The target is general stress protein CsbD from Bacteriovorax sp.

Target sequence: MSTEQHHVSWESVKNKIMHKWKKFEDSDIESMKEDLGMLSEKLQSLYSYPKSKADQEMKEFRTTLEEKPKHH

Starting antibody Fv, with VH and VL each numbered sequentially: VH: QVQLEQSGAEVKKPGSSVKVSCKASGPDFDVGPLSWVRQAPGQGLEWMGRIFPRSGRTNYAQKFQGRVTFTADKSTATSYMELRSLKSEDTAVYYCARGTGVVLFGLLAVWGLGTTVTVSS VL: DIVMTQSPLSLPVIPGEPASISCRSSQSLVDSYGFTELDWYLQKPGQSPQLLIYLASKRVSGVPDRFSGSGSGTDFTLTISRVEAEDVGVYYCLQTLDKDSLTFGGGTKLEIK

Computed backbone of the complex, before any changes:
């Protein structure tokens, strides 16, 4: 049995966040490194998303992180 | 993969305290929260709480509130669990555990080897 | 706290035959995003726990296909389609819905008859 765990690197996550949301500053990004749940809070505060929109964005974002790296 | 190295076994008397360390190394060693989990002999796993090492923010399970303190030293990538006022019921293996990286799922994917703490008079 | 109840406590099996382990939660584990926050672990004798399944049904890379997770809401099952000797140990479910109070099930010991 392989001991390899599914690894979602911070660099990959950071790049996806910065590509999609341009308003975040370095301090915002660093807080998400500690606790990715901060993304939802920052979307509500910096992008003025209502909670329902922030939740939908988080749902979509979480789905992209589950993606297996190999597709063909 | 990130690795977690824990301090060695300890034998303590009732009423004393123990401080267990957990050093992270490898890719994304400084990312996300770290949990502490214990397992008494022949018993199941019990989550004690978590720390976010970068900020020092903590959450403690209700059972341990007031008796446990988690700390972290960012310069050495080492987190600590201190359990005070030890009783014989605190005899257990103490694990640190965390995700492989920045994760919203698989929160306890990487585990230390455990630190045996024995509390006896 | 969310109470997690596992059954059976002990599960003796014959190699090559299927095994099924149940886990129930005191409340739904579906989060506001629609994900089911239930993980499965195996602790082999003398080892630390290892993650097998996350989000109720997703296998960790390298975990054999004979392991599968199913269920939603409050009732969950870990199935091993053909048990091998290396599968012995104690299986735990873990709820991660309440990020501030993670709780494990009591464990199910899988052993060879």
């Amino acid at each position: 049995m392989s001991t390899e765990q599914h690894h979602v690197s911070w660099e990959s996550v950071k790049n996806k966040i910065m590509h999609k949301w341009k308003k975040f500053e370095d301090s915002d990004i660093e807080s998400m490194k500690e606790d990715l749940g901060m993304l939802s809070e920052k979307l509500q505060s910096l992008y003025s998303y209502p909670k329902s929109k922030a939740d939908q964005e988080m749902k979509e974002f979480r789905t992209t992180l589950e993606e297996k790296p190999k597709h063909h | 993969q990130v690795q977690l190295e824990q301090s060695g076994a300890e034998v303590k008397k009732p009423g004393s305290s123990v401080k267990v360390s957990c050093k992270a190394s490898g890719p994304d060693f400084d990312v996300g929260p770290l949990s502490w989990v214990r397992q008494a002999p022949g018993q199941g796993l019990e989550w004690m709480g978590r720390i976010f090492p970068r900020s020092g923010r903590t959450n403690y399970a209700q059972k341990f509130q007031g008796r446990v303190t988690f700390t972290a030293d960012k310069s050495t990538a080492t987190s600590y669990m201190e359990l005070r006022s030890l009783k014989s019921e605190d005899t257990a293996v103490y694990y640190c555990a965390r995700g492989t990286g920045v994760v919203l799922f698989g929160l306890l994917a990487v585990w230390g080897l455990g630190t045996t703490v024995t509390v006896s008079s | 706290d969310i109470v997690m109840t596992q059954s059976p406590l002990s599960l003796p099996v014959i190699p090559g035959e299927p095994a099924s382990i149940s886990c129930r939660s005191s409340q739904s584990l579906v989060d506001s995003y629609g994900f089911t926050e239930l993980d499965w672990y195996l602790q082999k004798p003398g080892q630390s726990p290892q993650l097998l399944i996350y989000l109720a049904s997703k296998r960790v890379s390298g975990v054999p296909d004979r392991f599968s997770g199913s269920g939603s809401g409050t009732d969950f099952t870990l199935t091993i389609s053909r048990v091998e000797a290396e599968d012995v140990g104690v299986y735990y479910c873990l709820q991660t819905l309440d990020k501030d109070s993670l709780t494990f099930g009591g464990g199910t010991k899988l052993e060879i008859k």

All structures and binding outcomes here are computational estimates, and none has been measured.

The first candidate, VH V102W + VL S61R, is predicted to weaken binding relative to the starting design, which serves as the reference until a candidate surpasses it. VH V102 lies against target W10 and L36 and shares a backbone hydrogen bond with target V8, while VL S61 only grazes the target. Tryptophan may be too large for the valine's site, but the candidate has no reliable modelled pose to confirm this.

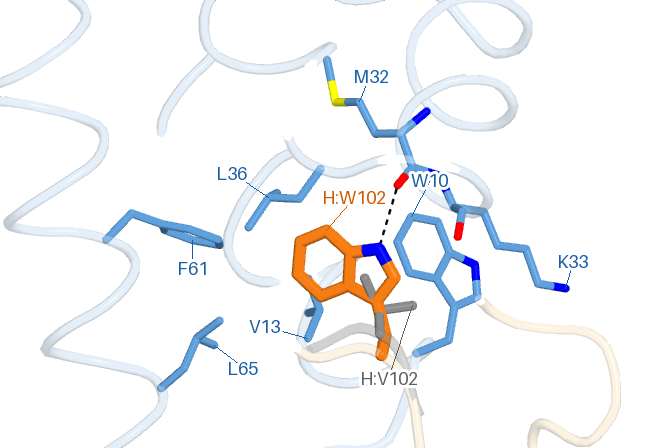
VH V102W near target W10, V13 and L36, with the old side chain gray, the new one orange and target residues blue. Throughout, dashed lines are the polar contacts of just the one model drawn; a bond that most other predictions lack is treated as absent in the text.

With VH D30W + VH S55K, predicted affinity decreases sharply. In the reference, VH D30 forms a salt bridge with target K33, and VH S55 hydrogen-bonds to target E34. The new arrangement is uncertain, but tryptophan cannot supply the negative charge, and lysine is probably too long to reproduce serine's close bond.

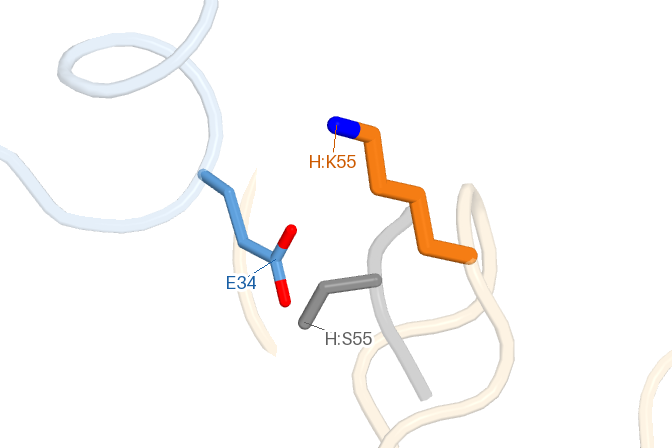
VH S55K beside target E34.

VL F35M + VL L55F scores below the reference. VL F35 rests on target K59 and R62, and VL L55 on target E66. A flat ring may suit the long stems of lysine and arginine better than flexible methionine does, although neither new side chain can be placed with confidence.

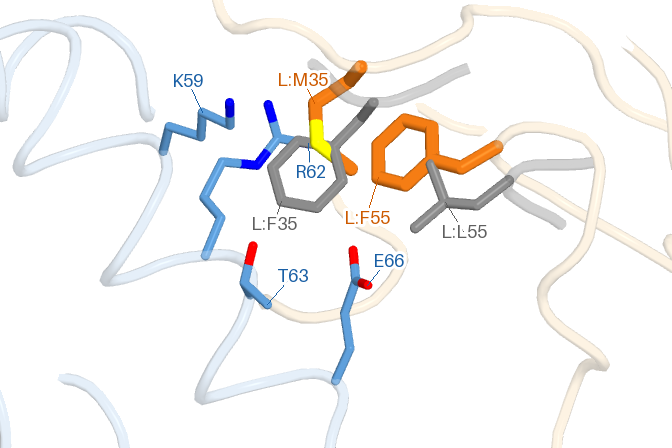
VL F35M + VL L55F with target K59, R62 and E66.

VH R54K + VH T100N is predicted to be tolerated, with no clear gain, and is not kept. Lysine gives up the arginine's salt bridge to target E30. Asparagine still touches target H7 but lacks the threonine's hydrogen bonds to target H6 and H7. These polar links therefore seem dispensable, perhaps because water competes well for them.

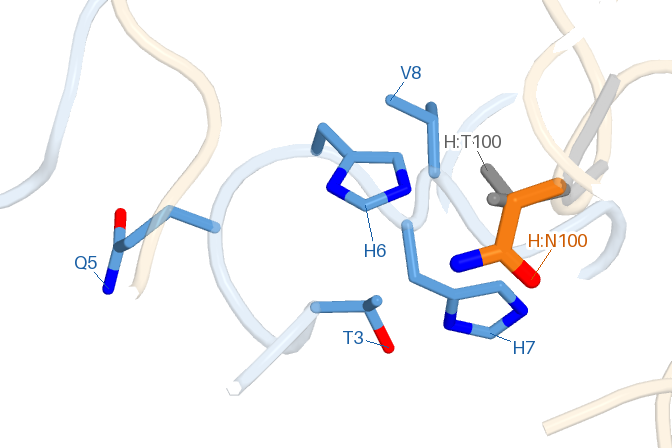
VH T100N alongside target Q5, H6 and H7.

The pair VH R54F + VH S55Q is computed to be unfavorable. Both original residues contact target E34, and the candidate yields no dependable pose. Since the salt bridge to target E30 appears expendable, the ring's bulk or the loss of the compact serine is a likelier cause.

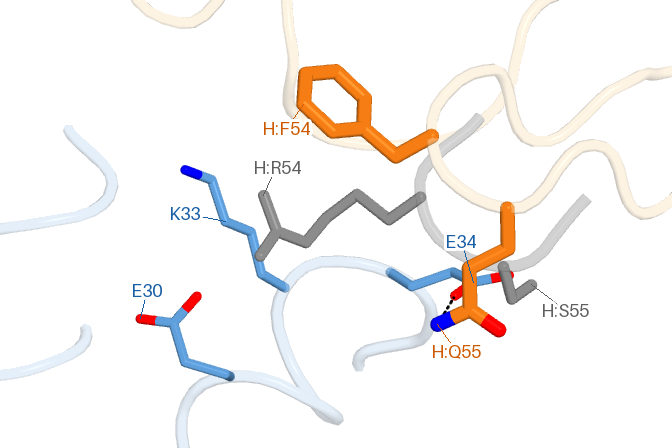
VH R54F + VH S55Q facing target E30, K33 and E34.

Predicted affinity decreases with VH G101S + VH A109E. The glycine only skims target H7 and V8, and the alanine target Q5, so lost contacts offer little explanation. Added bulk or charge could disturb their loop, CDR-H3, but the modelled complex is too uncertain to tell.

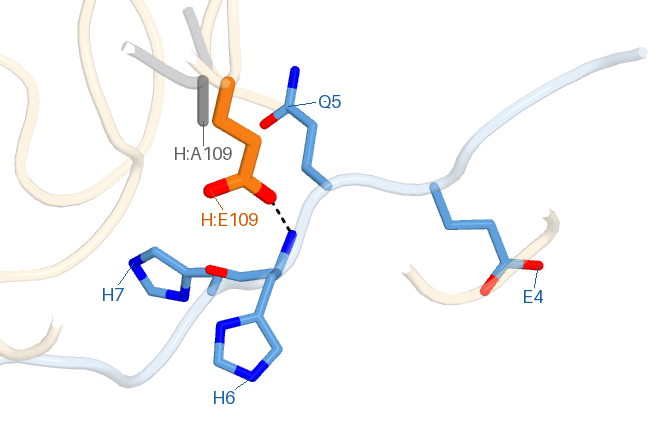
VH A109E near target Q5, H6 and H7.

VH V102P + VH L104Y is predicted to strengthen binding and becomes the reference. Proline keeps the contact with target W10 and reaches target S9 and V13, while leaving target L36. Having no amide hydrogen, it cannot donate a backbone hydrogen bond, and the link to target V8 disappears. Tyrosine only brushes target R62 and E66, whereas leucine lay against target L36 and R62. The fit of a small, rigid ring beside target W10 is a plausible source of the gain, though neither change is tested alone.

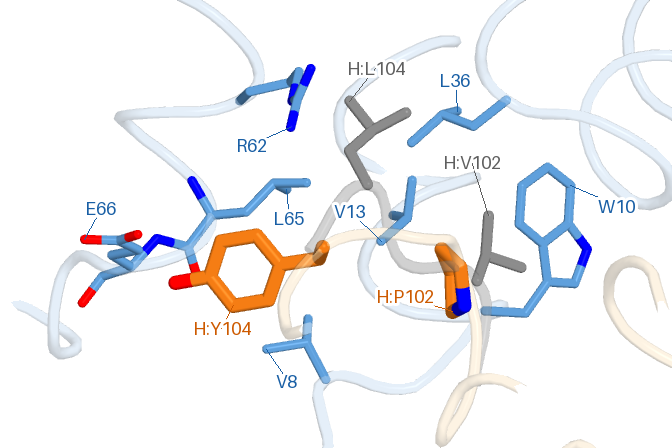
VH V102P + VH L104Y among target W10, V13, L36, R62 and E66.

VL Y54S + VL S61G leaves predicted affinity essentially unchanged, and the reference stands. The tyrosine's faint contact with target E66 vanishes, glycine stays at the fringe near target T3 and H6, and VH Q1 leaves target Q5. Such peripheral contacts apparently contribute little.

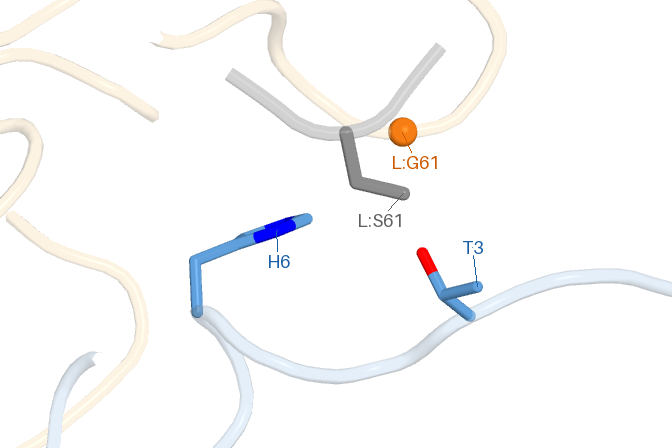
VL S61G beside target T3 and H6.

VH R54Y + VH Y104K is predicted to be damaging. The new tyrosine lies on target K33 and E34 without the salt bridge to target E30, and the lysine comes just within reach of target R62, where like charges may repel. Elsewhere, VH F52 and VH R57 both lose target D35, and VH D28 loses target S9, so the cost may be spread across several loops.

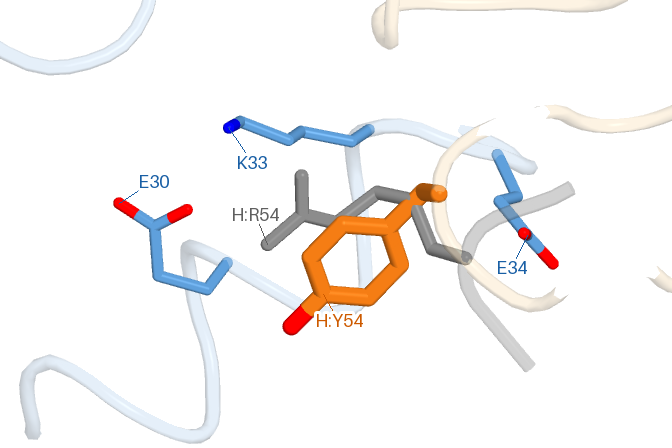
VH R54Y with target E30, K33 and E34.

With VH R54L + VH F105P, predicted affinity increases, and both changes pass into the reference. Leucine sits against target K33, replacing a close approach of two positive charges with a nonpolar contact, at the price of the bridge to target E30. Proline abandons the phenylalanine's contacts with target H6, V8 and E66, but nearby VH V103 gains target L65. Target Q5 shifts from VH Q1 and VH T100 to VL S61. Relief of repulsion, a better loop shape, or both could account for the result.

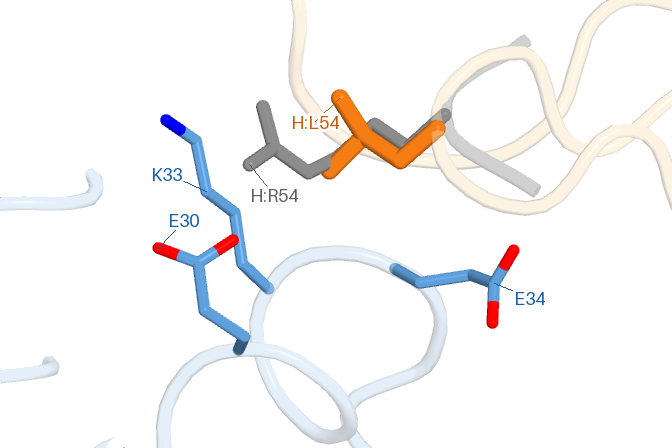
VH R54L next to target E30, K33 and E34.

VH G101S + VL Y33K scores far below this reference. VL Y33 covers target D55 and M58, whereas lysine retains only the aspartate and brings positive charge toward a helix bearing target K59 and R62. The serine hardly engages target V8, and a new contact between VH V103 and target R62 does not compensate. Losing the ring is a reasonable explanation, though losing the glycine may also matter.

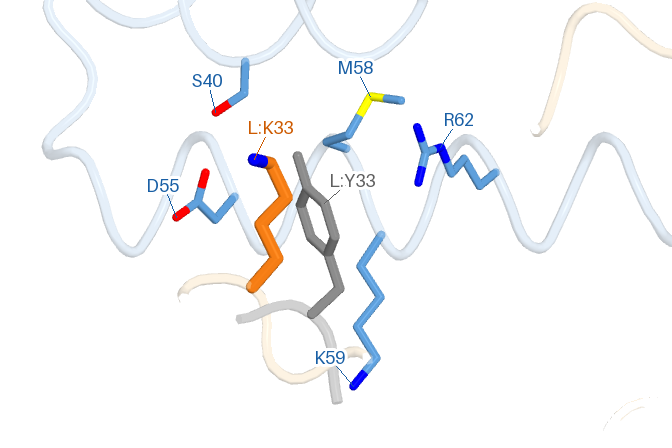
VL Y33K near target D55, M58, K59 and R62.

VH F52E + VL S61R is computed to be strongly unfavorable. In the reference, VH F52 lies across target E34 and D35, and VL S61 touches target Q5. No trustworthy pose emerges, but glutamate would be expected to repel that acidic pair. The arginine, also present in the first candidate, may add to the cost.

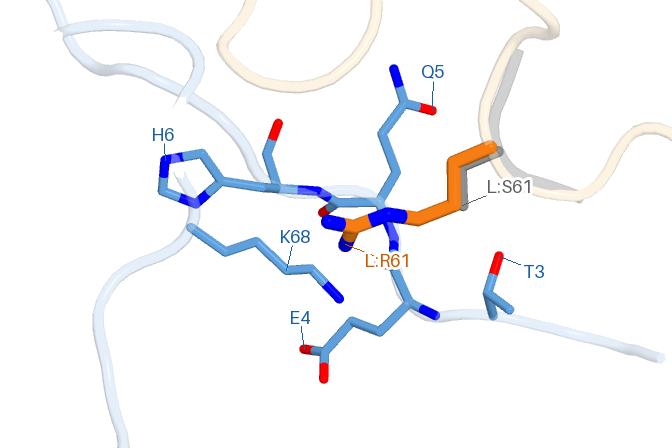
VL S61R laid onto the reference pose, near target E4, Q5 and H6.

The combination VH G101V + VL V60S is predicted to weaken binding. Valine settles against target V8, and serine drops a marginal contact with target Q5. VH V103 and VH Y104 gain contacts with target R62 and E66, respectively, and VH R57 switches from target D35 to E34, but VH D28 and VH P102 both lose target S9. A side chain at VH position 101 may displace its neighbors even as it adds a contact of its own.

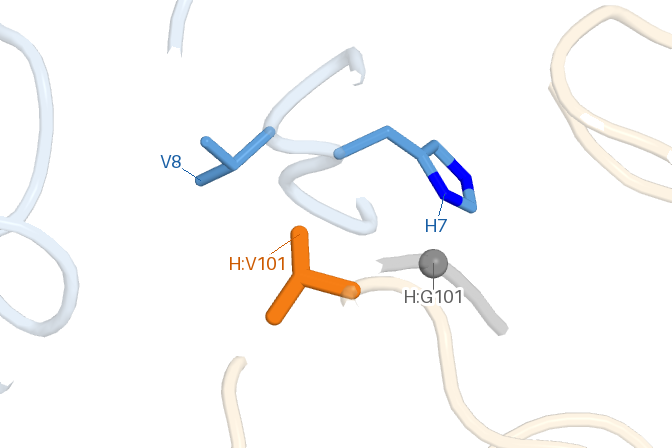
VH G101V beside target H7 and V8.

For VH Y104L + VH A109E, predicted affinity decreases. Neither original residue holds a persistent target contact in the reference. Leucine now grazes target R62 and E66, while glutamate touches target Q5 and hydrogen-bonds to the backbone of target H6. VH R57 also gains a bridge to target E34. Apart from VH P102 again losing target S9, the contacts do not explain the decline.

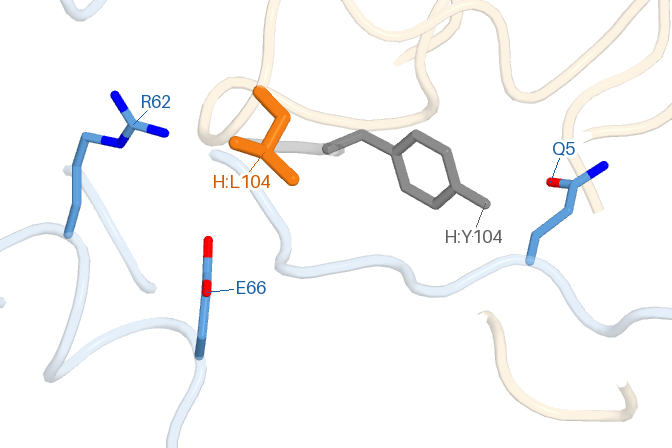
VH Y104L with target Q5, R62 and E66.

VH D28S + VH S55F is predicted to be severely damaging. VH D28 hydrogen-bonds to target H7 and the backbone of target W10, and VH S55 bonds to target E34. The candidate cannot be positioned reliably, but serine probably lacks the aspartate's reach, and phenylalanine has no hydroxyl to offer. Two polar anchors may thus be lost together.

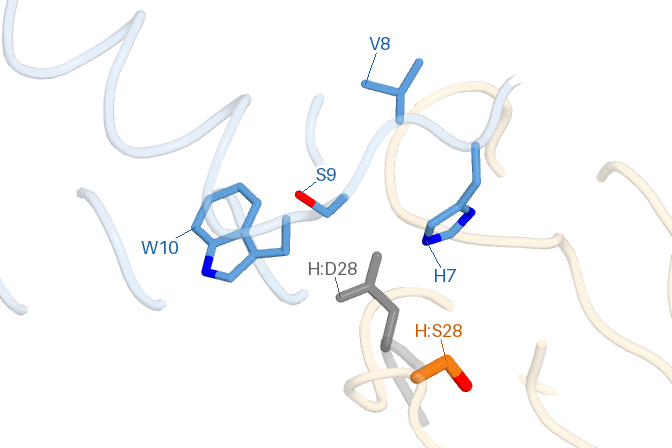
VH D28S laid onto the reference pose, beside target H7, S9 and W10.

A large decrease in predicted affinity follows VH F52P + VH Y104K. Proline touches target E34 but not D35, which also loses its salt bridge with VH R57. VH L54 trades its contact with target K33 for a backbone hydrogen bond to target E34, suggesting a shifted CDR-H2 loop. Lysine once more approaches target R62, so charge repulsion may contribute as well.

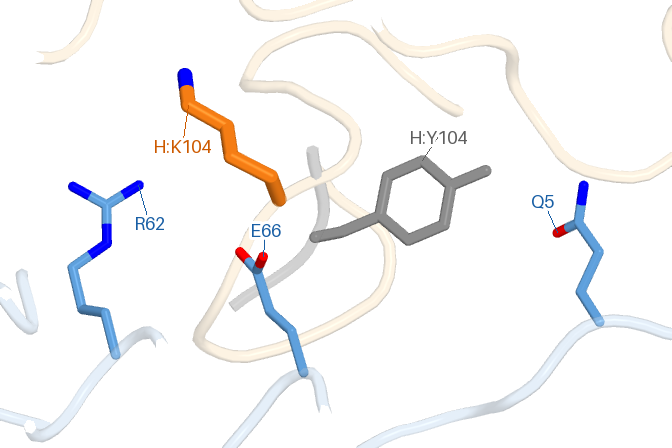
VH Y104K near target R62 and E66.

VH G106F + VL F35Y is predicted to be advantageous and becomes the reference. Phenylalanine reaches target D35 from a position that had no lasting contact, while tyrosine preserves the ring against target K59 and R62. VH V103 now rests on target R62 and bonds to it through its own backbone, and VH R57 moves its salt bridge from target D35 to E34. The added aromatic surface may explain the gain, but the two changes cannot be separated.

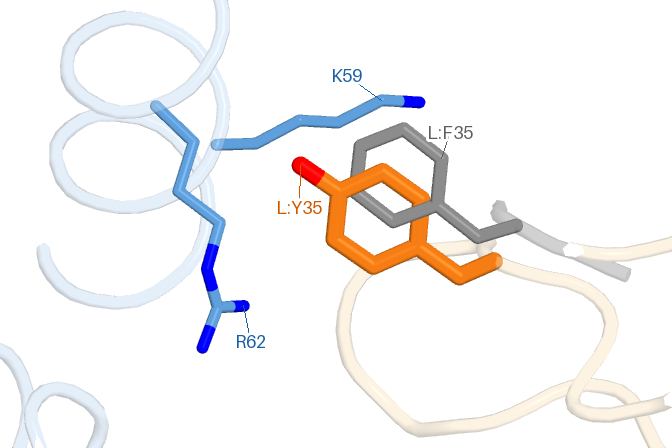
VL F35Y against target K59 and R62.

This candidate is the best overall and is predicted to bind far more strongly than the starting design, with moderate confidence in its modelled interface. It carries VH R54L + V102P + L104Y + F105P + G106F and VL F35Y.

Final sequence: VH: QVQLEQSGAEVKKPGSSVKVSCKASGPDFDVGPLSWVRQAPGQGLEWMGRIFPLSGRTNYAQKFQGRVTFTADKSTATSYMELRSLKSEDTAVYYCARGTGPVYPFLLAVWGLGTTVTVSS VL: DIVMTQSPLSLPVIPGEPASISCRSSQSLVDSYGYTELDWYLQKPGQSPQLLIYLASKRVSGVPDRFSGSGSGTDFTLTISRVEAEDVGVYYCLQTLDKDSLTFGGGTKLEIK

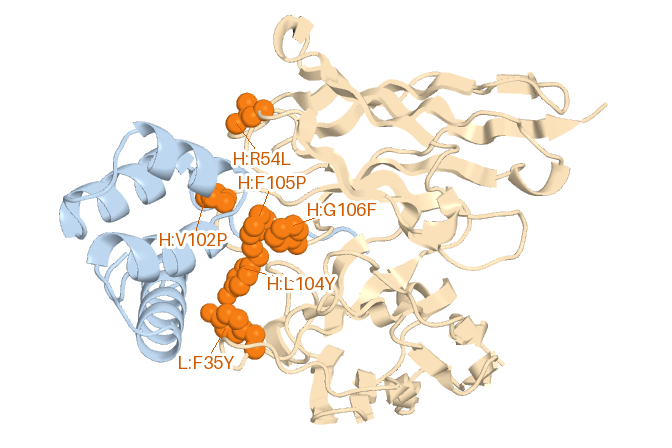
The whole final complex, with the target pale blue, the binder pale orange and side chains that differ from the start as orange spheres.

The predictions favor a binder that engages three areas of CsbD, although each preference is inferred from paired changes. Around target H7 to V13, they favor aspartate at VH 28 for hydrogen bonds and compact nonpolar residues, VH V31 and VH P102, against target W10. Glycine is best retained at VH 101.

At target K33 to D35, they favor the salt bridges of VH D30 and VH R57, a small hydroxyl side chain at VH 55, leucine at VH 54 and aromatic rings at VH 52 and 106. Along the target helix from D55 to E66, they favor rings at VL 33 and 35, together with VH V103 and VH Y104, which in the final model lies on target R62 and hydrogen-bonds to target E66.

The same predictions argue against enlarging VH S55 or VH G101, placing tryptophan at VH 102, and removing the CDR-H1 aspartates or the rings at VH 52, VL 33 and VL 35. They also disfavor lysine near target R62, arginine at VL 61 and glutamate at VH 109. Extra contacts alone do not ensure higher predicted affinity, which seems to depend on adding them while the main polar anchors and the fit around target S9 and W10 stay intact.